The target is a nuclear transport factor 2 family protein from Chitinophagaceae: MKERAAIVQYYIEGYNEMNLEKMTAYMDPSIEFKNVSNGVVDMQLEGLAAFAEQAEQAMKLFASRKQEIIATRHVDGAVEVDINYHAVLAADLPDGLKKGQELSLDGTSIFTFDKHNKIRSITDIS
The starting binder is a nanobody; both chains are numbered sequentially as shown: QVQLQESGGGLVQPGGSLRLSCAASGSDLSFYVLGWYRQAPGKQREPVAISTVSGITNYAEPVKGRFTISRDNAQNKVYLQMNSLKPEDTAVYYCWLKLIYFNIESWGQGTQVTVSS

Backbone model:
Amino acid sequence: MKERAAIVQYYIEGYNEMNLEKMTAYMDPSIEFKNVSNGVVDMQLEGLAAFAEQAEQAMKLFASRKQEIIATRHVDGAVEVDINYHAVLAADLPDGLKKGQELSLDGTSIFTFDKHNKIRSITDIS
Amino acid sequence: QVQLQESGGGLVQPGGSLRLSCAASGSDLSFYVLGWYRQAPGKQREPVAISTVSGITNYAEPVKGRFTISRDNAQNKVYLQMNSLKPEDTAVYYCWLKLIYFNIESWGQGTQVTVSS
């Protein structure tokens, strides 16, 4: 329980630092990743190579980004975290979004683990 | 500013085909969920086909096997190939973008598709 929560925190530190090595350090090679935003599946990835490639592309969207853990729950070996997410855009985007514009949301991330304490899946819901 | 420019609509006989396209000038589509929605007279706008950032596609049941969504991120375009068209496919078809992570959406003006003998 404490070990898995520490692994989640390390992943989030890597996310905030835009450090792919830290983000992937404890991942099972068969990692599954899903992002759901307002009921729409934005992204669904299978395997470490696919995750890493997409994570690198996503880093290009933001000049800075930060997930702050607000609450942590342990459920049947999974770790669930409620987060505040804040980001600054790196470039202009459609619909009048501008480089330097701040975006924020609240969400929940669900981390599941294999028997060796490697991250098996991450589901981000906002 | 981004505009979504739809083209390819029109009048077609049952059993025919149309290819809709949507161009999003000045944008990097690799950060967007892309899709097509439609609205028939007197009905709510409904999703038809959606392509996730990771390339997974989802289709409304009435169009499965007949419609194909595709995206070309390098050209900033999304397409809808519509085959075996039926009168019930008659609707205004809308190009739709959604930014990943956030509920920030963009809509085209729509293009009329009419399937009639």

Nothing here was measured in a binding experiment: the structures, and the effects of each substitution, are all output of a structure prediction model.

Round 1 tests V33Y/S106R on the starting design, one substitution in CDR1 and one in CDR3. The pair is expected to reduce affinity sharply, and the starting design stays the best. Before the change, binder V33 rests against target D42, and binder S106 hydrogen-bonds to target D95. Afterwards the model no longer places either residue reliably. Both new side chains are much larger, so crowding is a plausible cause, but the pair cannot show which one matters.

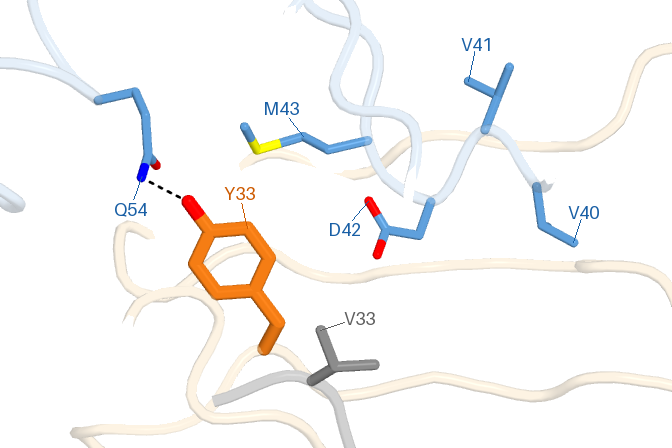
Close-up of V33Y near target V40, V41, D42, M43 and Q54, with the old side chain in gray, the new one in orange and the target's residues in blue. Each close-up shows one of several predicted models, with close polar atoms joined by dashes; the text goes by what most predictions agree on, which may be fewer bonds.

Round 2 tries F102E in CDR3. It is predicted to bind more weakly than the best design so far and is dropped. F102 sits among target F62, Y85, L103, S104 and L105, a largely nonpolar patch. E102 keeps F62 and Y85, hydrogen-bonds to Y15 and Y85, and forms a salt bridge with R65, yet the binder shifts and CDR2 loses its hydrogen bonds to D42 and Q44. Probably the new polar contacts do not repay the cost of putting a charge where an aromatic ring was buried.

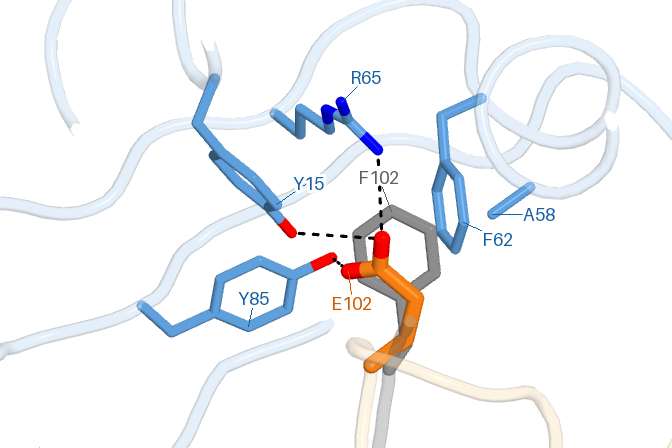
Close-up of F102E, with the old binder laid onto the new pose, near target Y15, A58, F62, R65 and Y85.

Round 3 combines V53A/I56T, both in CDR2. In silico the pair performs about the same as the best design so far, so it is not carried forward. The backbone of residue 53 still hydrogen-bonds to the backbone of target D42, which does not depend on the valine side chain. T56 has only a faint contact with target Q44, where I56 had a fuller one. Neither trimmed side chain seems to contribute much here, though two small opposing effects could also cancel.

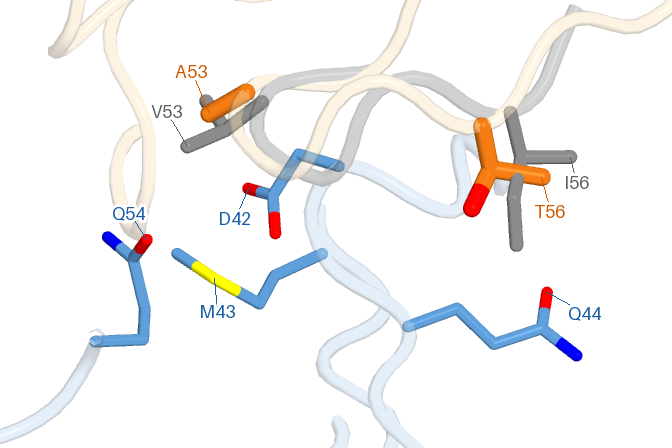
Close-up of V53A and I56T near target D42, M43, Q44 and Q54.

Round 4 brings Y32L in CDR1 together with S54V in CDR2. This version underperforms the best design so far in silico and is set aside. L32 still touches target P94, as Y32 did. At position 54, the serine side chain had hydrogen-bonded to the backbone of target Q44; valine cannot, and lies against target E53 instead. The binder also shifts, and the backbone bond between V53 and D42 is lost. The missing hydrogen bond at 54 may contribute, but the two substitutions are not separated.

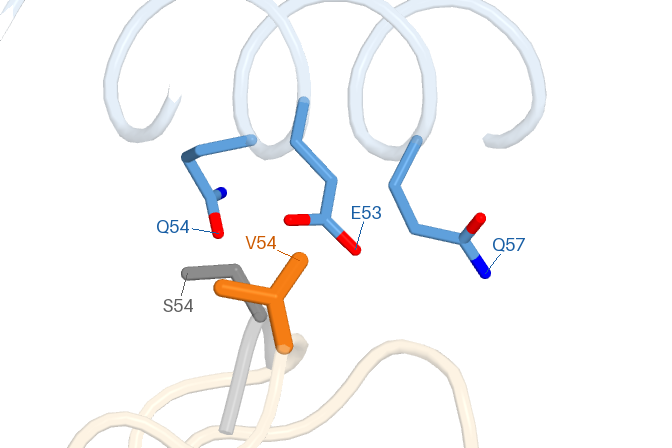
Close-up of S54V, with the old binder laid onto the new pose, near target E53, Q54 and Q57.

Round 5 pairs S54D in CDR2 with S106V in CDR3. The result is predicted to bind more tightly and becomes the best design so far. D54 keeps the side-chain hydrogen bond to the backbone of target Q44 and adds contacts with M43 and L45. V106 gives up the hydrogen bond to target D95 but still rests against it. The fuller contact at 54 is a reasonable explanation, although this round alone cannot divide the gain between the two.

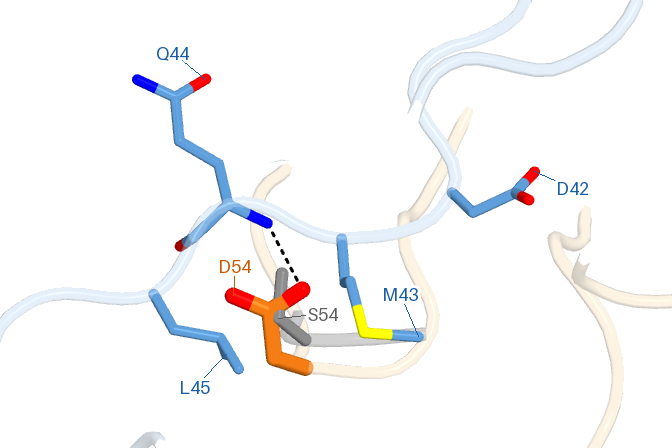
Close-up of S54D near target D42, M43, Q44 and L45.

Round 6 tests D54E/Y101D, in CDR2 and CDR3. Affinity is expected to fall heavily, and the design is rejected. Y101 had nestled among target N35, M43, A58, L61 and F62, with its backbone hydrogen-bonded to D42; D101 makes only glancing contacts. E54 loses its bond to Q44 and ends up near target E53, a residue of like charge. The binder shifts as well. Loss of the aromatic ring and charge repulsion could both contribute, and the round does not separate them.

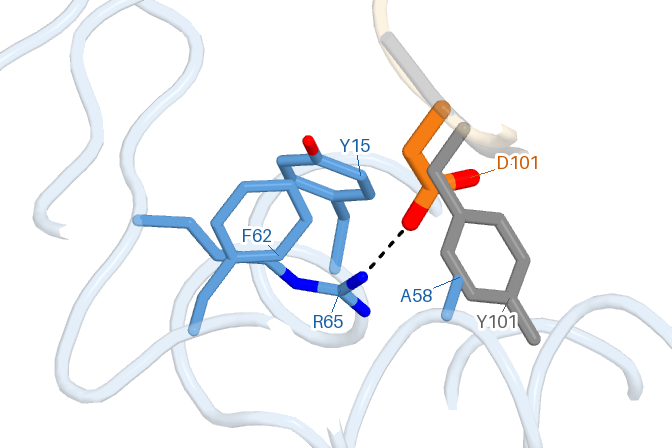
Close-up of Y101D, with the old binder laid onto the new pose, near target Y15, A58, F62 and R65.

Round 7 makes the single substitution D54S, returning CDR2 to its original residue. It is predicted to bind far more weakly, so D54 stays. S54 still hydrogen-bonds to the backbone of Q44 but no longer touches target M43 and L45, and V33 loses its contact with V40. With nothing else changed, the model clearly favors aspartate over serine here, and the hydrogen bond alone is evidently not enough. The modest loss of contact does not fully explain so large a drop.

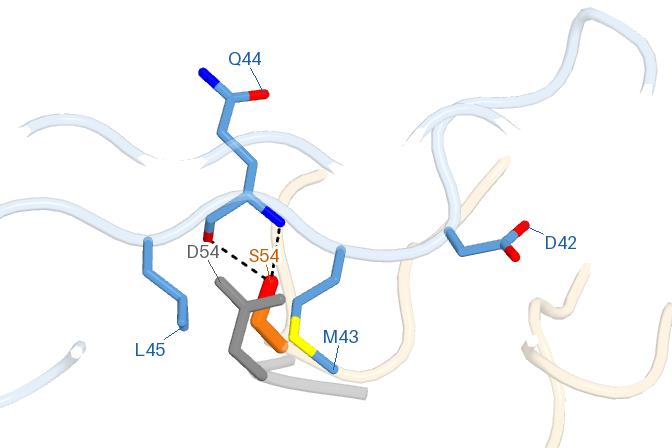
Close-up of D54S near target D42, M43, Q44 and L45.

Round 8 places a longer nonpolar side chain at the same position, D54M. This too is expected to reduce affinity strongly, and it is not kept. M54 reaches target L45 and Q54, but it cannot replace the hydrogen bond to the backbone of Q44, and the V33 contact with V40 disappears again. Taken with the serine result, this suggests that position 54 needs both the polar bond and the surrounding contact.

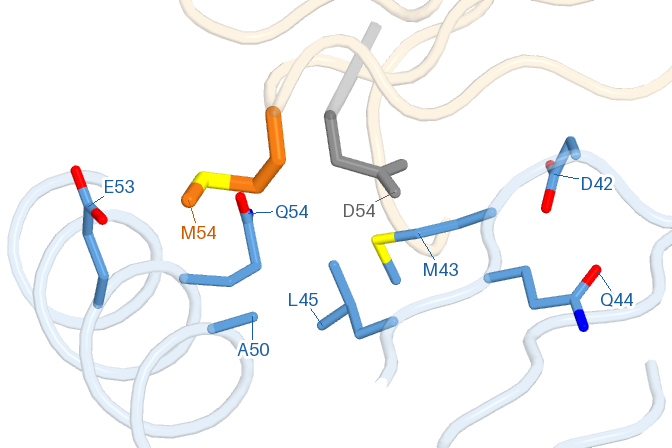
Close-up of D54M near target D42, M43, Q44, L45, A50, E53 and Q54.

Round 9 joins G26R in CDR1 with I100M in CDR3. The pair outperforms the best design so far in silico and replaces it. Neither G26 nor R26 has a lasting contact with the target. M100 keeps the neighbors of I100, namely target D42, M43 and L61, and adds A58; V53 also gains contact with D42 and M43. Methionine's longer, flexible nonpolar chain may fill this area better, but a contribution from R26 cannot be excluded.

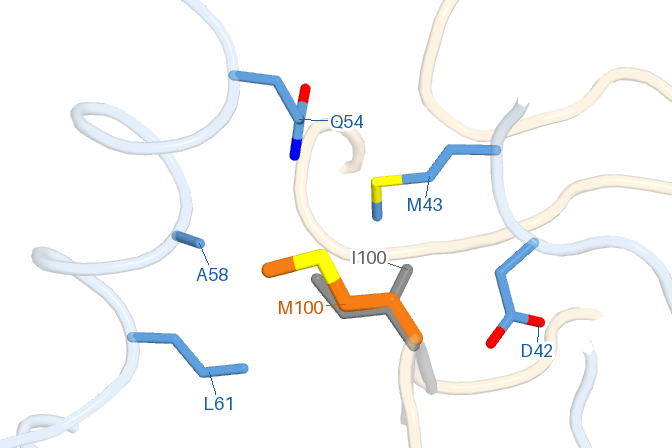
Close-up of I100M near target D42, M43, Q54, A58 and L61.

Round 10 changes two CDR3 neighbors, K98L/Y101Q. The double substitution is predicted to bind far more weakly and is discarded. K98 had formed a salt bridge with target D42 and a hydrogen bond to S37, while Y101 lay against N35, M43, A58 and F62. The model cannot settle on a reliable position for either replacement. Leucine has no charge to offer D42 and glutamine no aromatic ring, so either loss could matter.

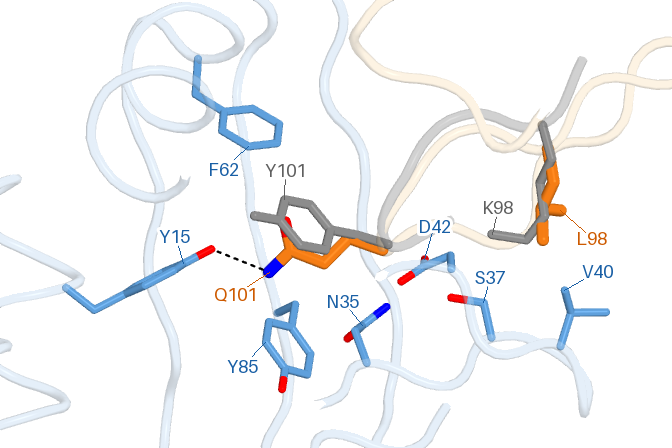
Close-up of Y101Q and K98L near target Y15, N35, S37, V40, D42, F62 and Y85.

Round 11 tests D54V/F102Q, in CDR2 and CDR3. It underperforms the best design so far by a wide margin in silico and goes no further. V54 touches target L45 and Q54 without the hydrogen bond to Q44. Q102 retains only L103 from the group F102 had contacted: F62, Y85, L103 and L105. N103 picks up new contacts with S37 and L105, but these do not compensate. A polar side chain probably suits this nonpolar patch poorly, though the change at 54 shares the blame.

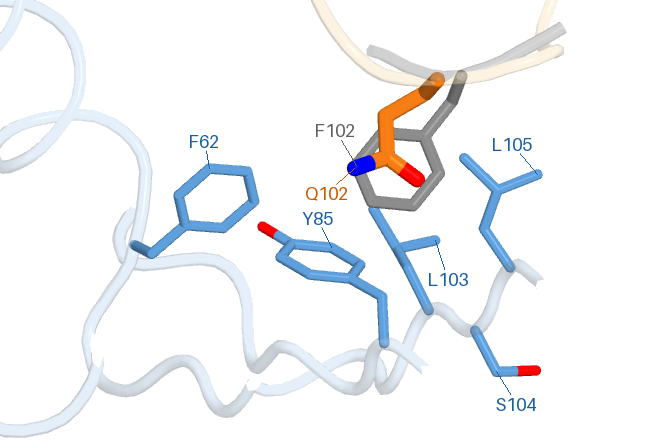
Close-up of F102Q near target F62, Y85, L103, S104 and L105.

Round 12 puts aromatic residues at two positions, D54F in CDR2 and K98Y in CDR3. The pair is expected to reduce affinity greatly, and the previous design is retained. The polar anchor to Q44 and the salt bridge to target D42 are both at stake, and neither new side chain is placed with confidence. Loss of charge at both positions is a likely factor, with no way to weigh one against the other.

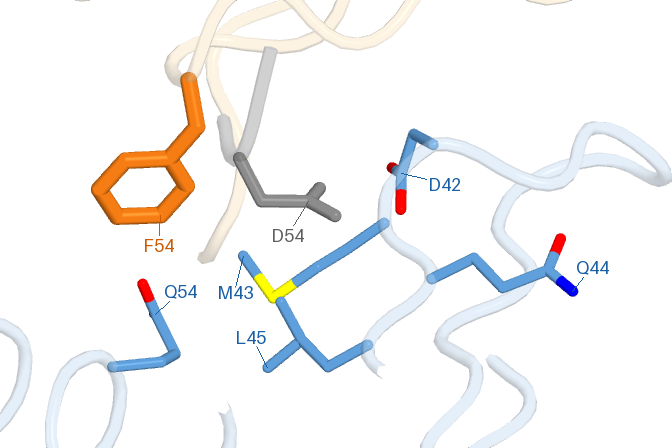
Close-up of D54F near target D42, M43, Q44, L45 and Q54.

Round 13 tries K98Y again, now with Y101F, both in CDR3. This combination is predicted to bind much more weakly and is not adopted. Again the model gives no dependable placement for the new residues. Y98 cannot supply the positive charge that K98 offers D42. Y101F removes only a hydroxyl group, and the earlier contacts do not show what that hydroxyl contributes, so its share remains open.

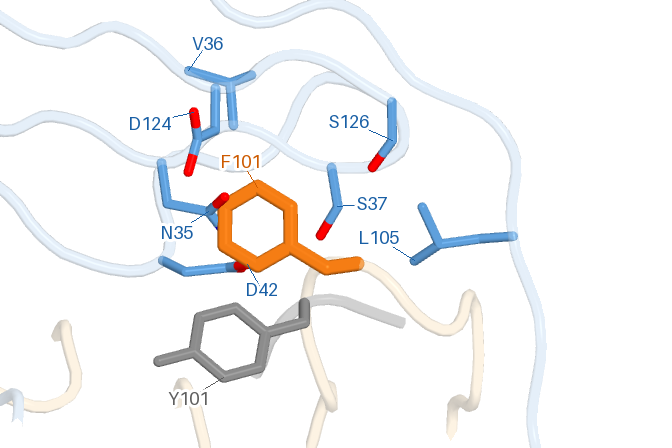
Close-up of Y101F, with the variant laid onto the earlier design's pose, near target N35, V36, S37, D42, L105, D124 and S126.

Round 14 makes one substitution in CDR1, S27Y. It is predicted to bind more tightly and becomes the best design so far. S27 touched only target P94; Y27 covers P94 and D95 and hydrogen-bonds to D95. R26 now also contacts P94, while Y32 and I56 lose contacts with P94 and Q44. Because this is a single change, the gain belongs to tyrosine, whose larger aromatic and polar side chain plausibly suits this edge of the target.

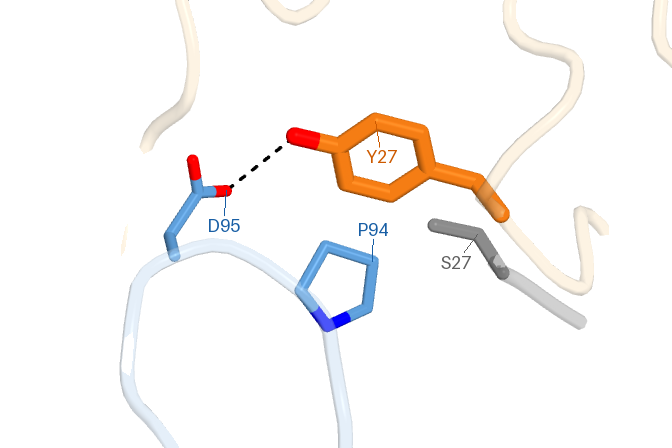
Close-up of S27Y near target P94 and D95.

Round 15 combines Y32H in CDR1 with Y101N in CDR3. The outcome is a large expected loss of affinity, and the design is dropped. Y32 had only light contact with target L93 and P94, and H32 moves to L61. N101 keeps little more than a brush with A58 and Y85, and the binder shifts. Loss of the tyrosine ring at 101 is the likelier cause, given how much more contact it made, but the pairing leaves this unproven.

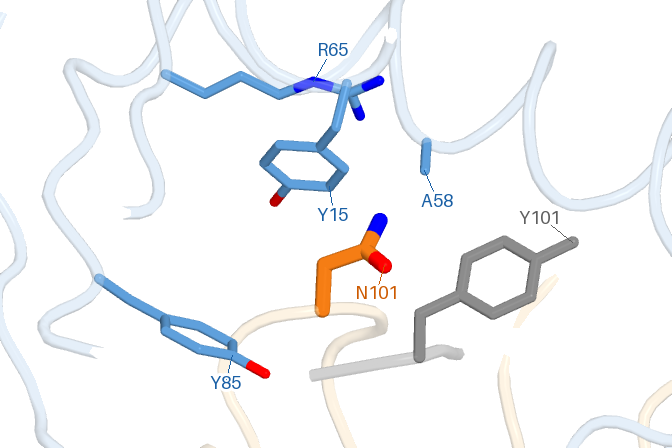
Close-up of Y101N, with the old binder laid onto the new pose, near target Y15, A58, R65 and Y85.

Round 16 tests D54S/M100H, in CDR2 and CDR3. It falls far behind the best design so far in silico and is not kept. S54 again holds the Q44 backbone but loses M43 and L45. H100 contacts N35 and M43, giving up A58 and L61. Since D54S alone was already strongly unfavorable in an earlier background, the histidine's own effect cannot be read from this round.

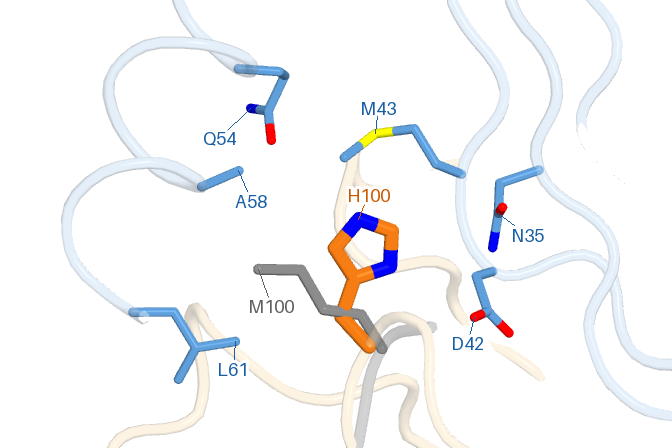
Close-up of M100H near target N35, D42, M43, Q54, A58 and L61.

Round 17 changes V33P in CDR1. This single substitution is expected to reduce affinity severely, so V33 remains. The valine sits against target V40 and D42; with proline, the model finds no reliable placement. Proline's rigid ring restricts the backbone, which may disturb the loop.

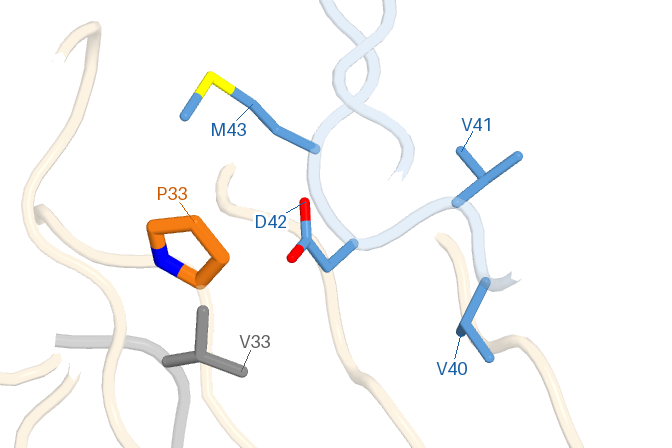
Close-up of V33P near target V40, V41, D42 and M43.

Round 18 tries V53H in CDR2. It is predicted to bind far more weakly and is rejected. H53 gains contacts with target M43 and Q54, including a hydrogen bond to Q54, but the backbone bond to D42 is lost, and F31 pulls away from Q57 and K60. The bulkier side chain probably displaces the loop from a better arrangement.

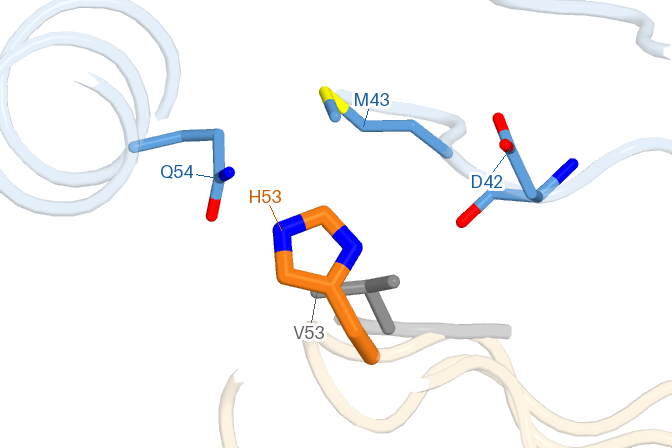
Close-up of V53H near target D42, M43 and Q54.

The best design overall is the one from round 14, which carries G26R, S27Y, S54D, I100M and S106V and is predicted to bind far more tightly than the start: QVQLQESGGGLVQPGGSLRLSCAASRYDLSFYVLGWYRQAPGKQREPVAISTVDGITNYAEPVKGRFTISRDNAQNKVYLQMNSLKPEDTAVYYCWLKLMYFNIEVWGQGTQVTVSS

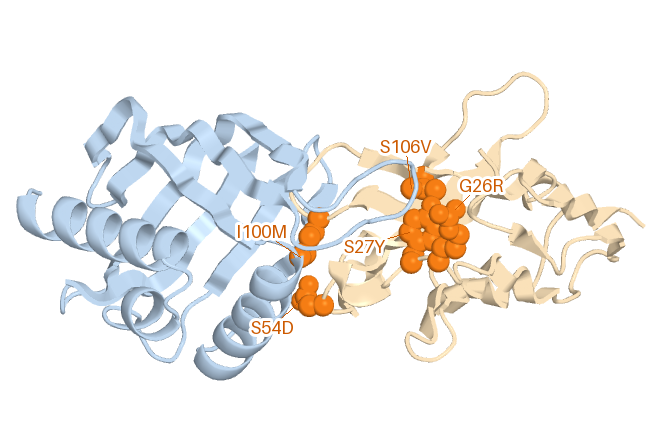
The whole final complex, with the target in pale blue, the binder in pale orange and the side chains that differ from the start as orange spheres.

The predictions favor a binder that matches a nonpolar surface with a few well-placed polar contacts. Position 102 calls for an aromatic, nonpolar side chain against target F62, Y85, L103 and L105; glutamate alone is unfavorable, and glutamine fails in a pair. Position 54 favors aspartate, which bonds to the backbone of Q44 while touching M43 and L45. Serine and methionine each fall well short on their own, and glutamate, valine and phenylalanine appear only in losing pairs.

Position 33 suits valine, and proline should be avoided. At 53, the backbone bond to D42 seems to matter more than side-chain size: alanine is tolerated alongside I56T, but histidine is not. Tyrosine at 27 is a clear gain beside P94 and D95. Lysine at 98, facing D42, and tyrosine at 101 are best kept, though every test of them involved a second substitution. Methionine at 100 looks favorable with the same caution, and the separate contributions of R26 and V106 remain unknown.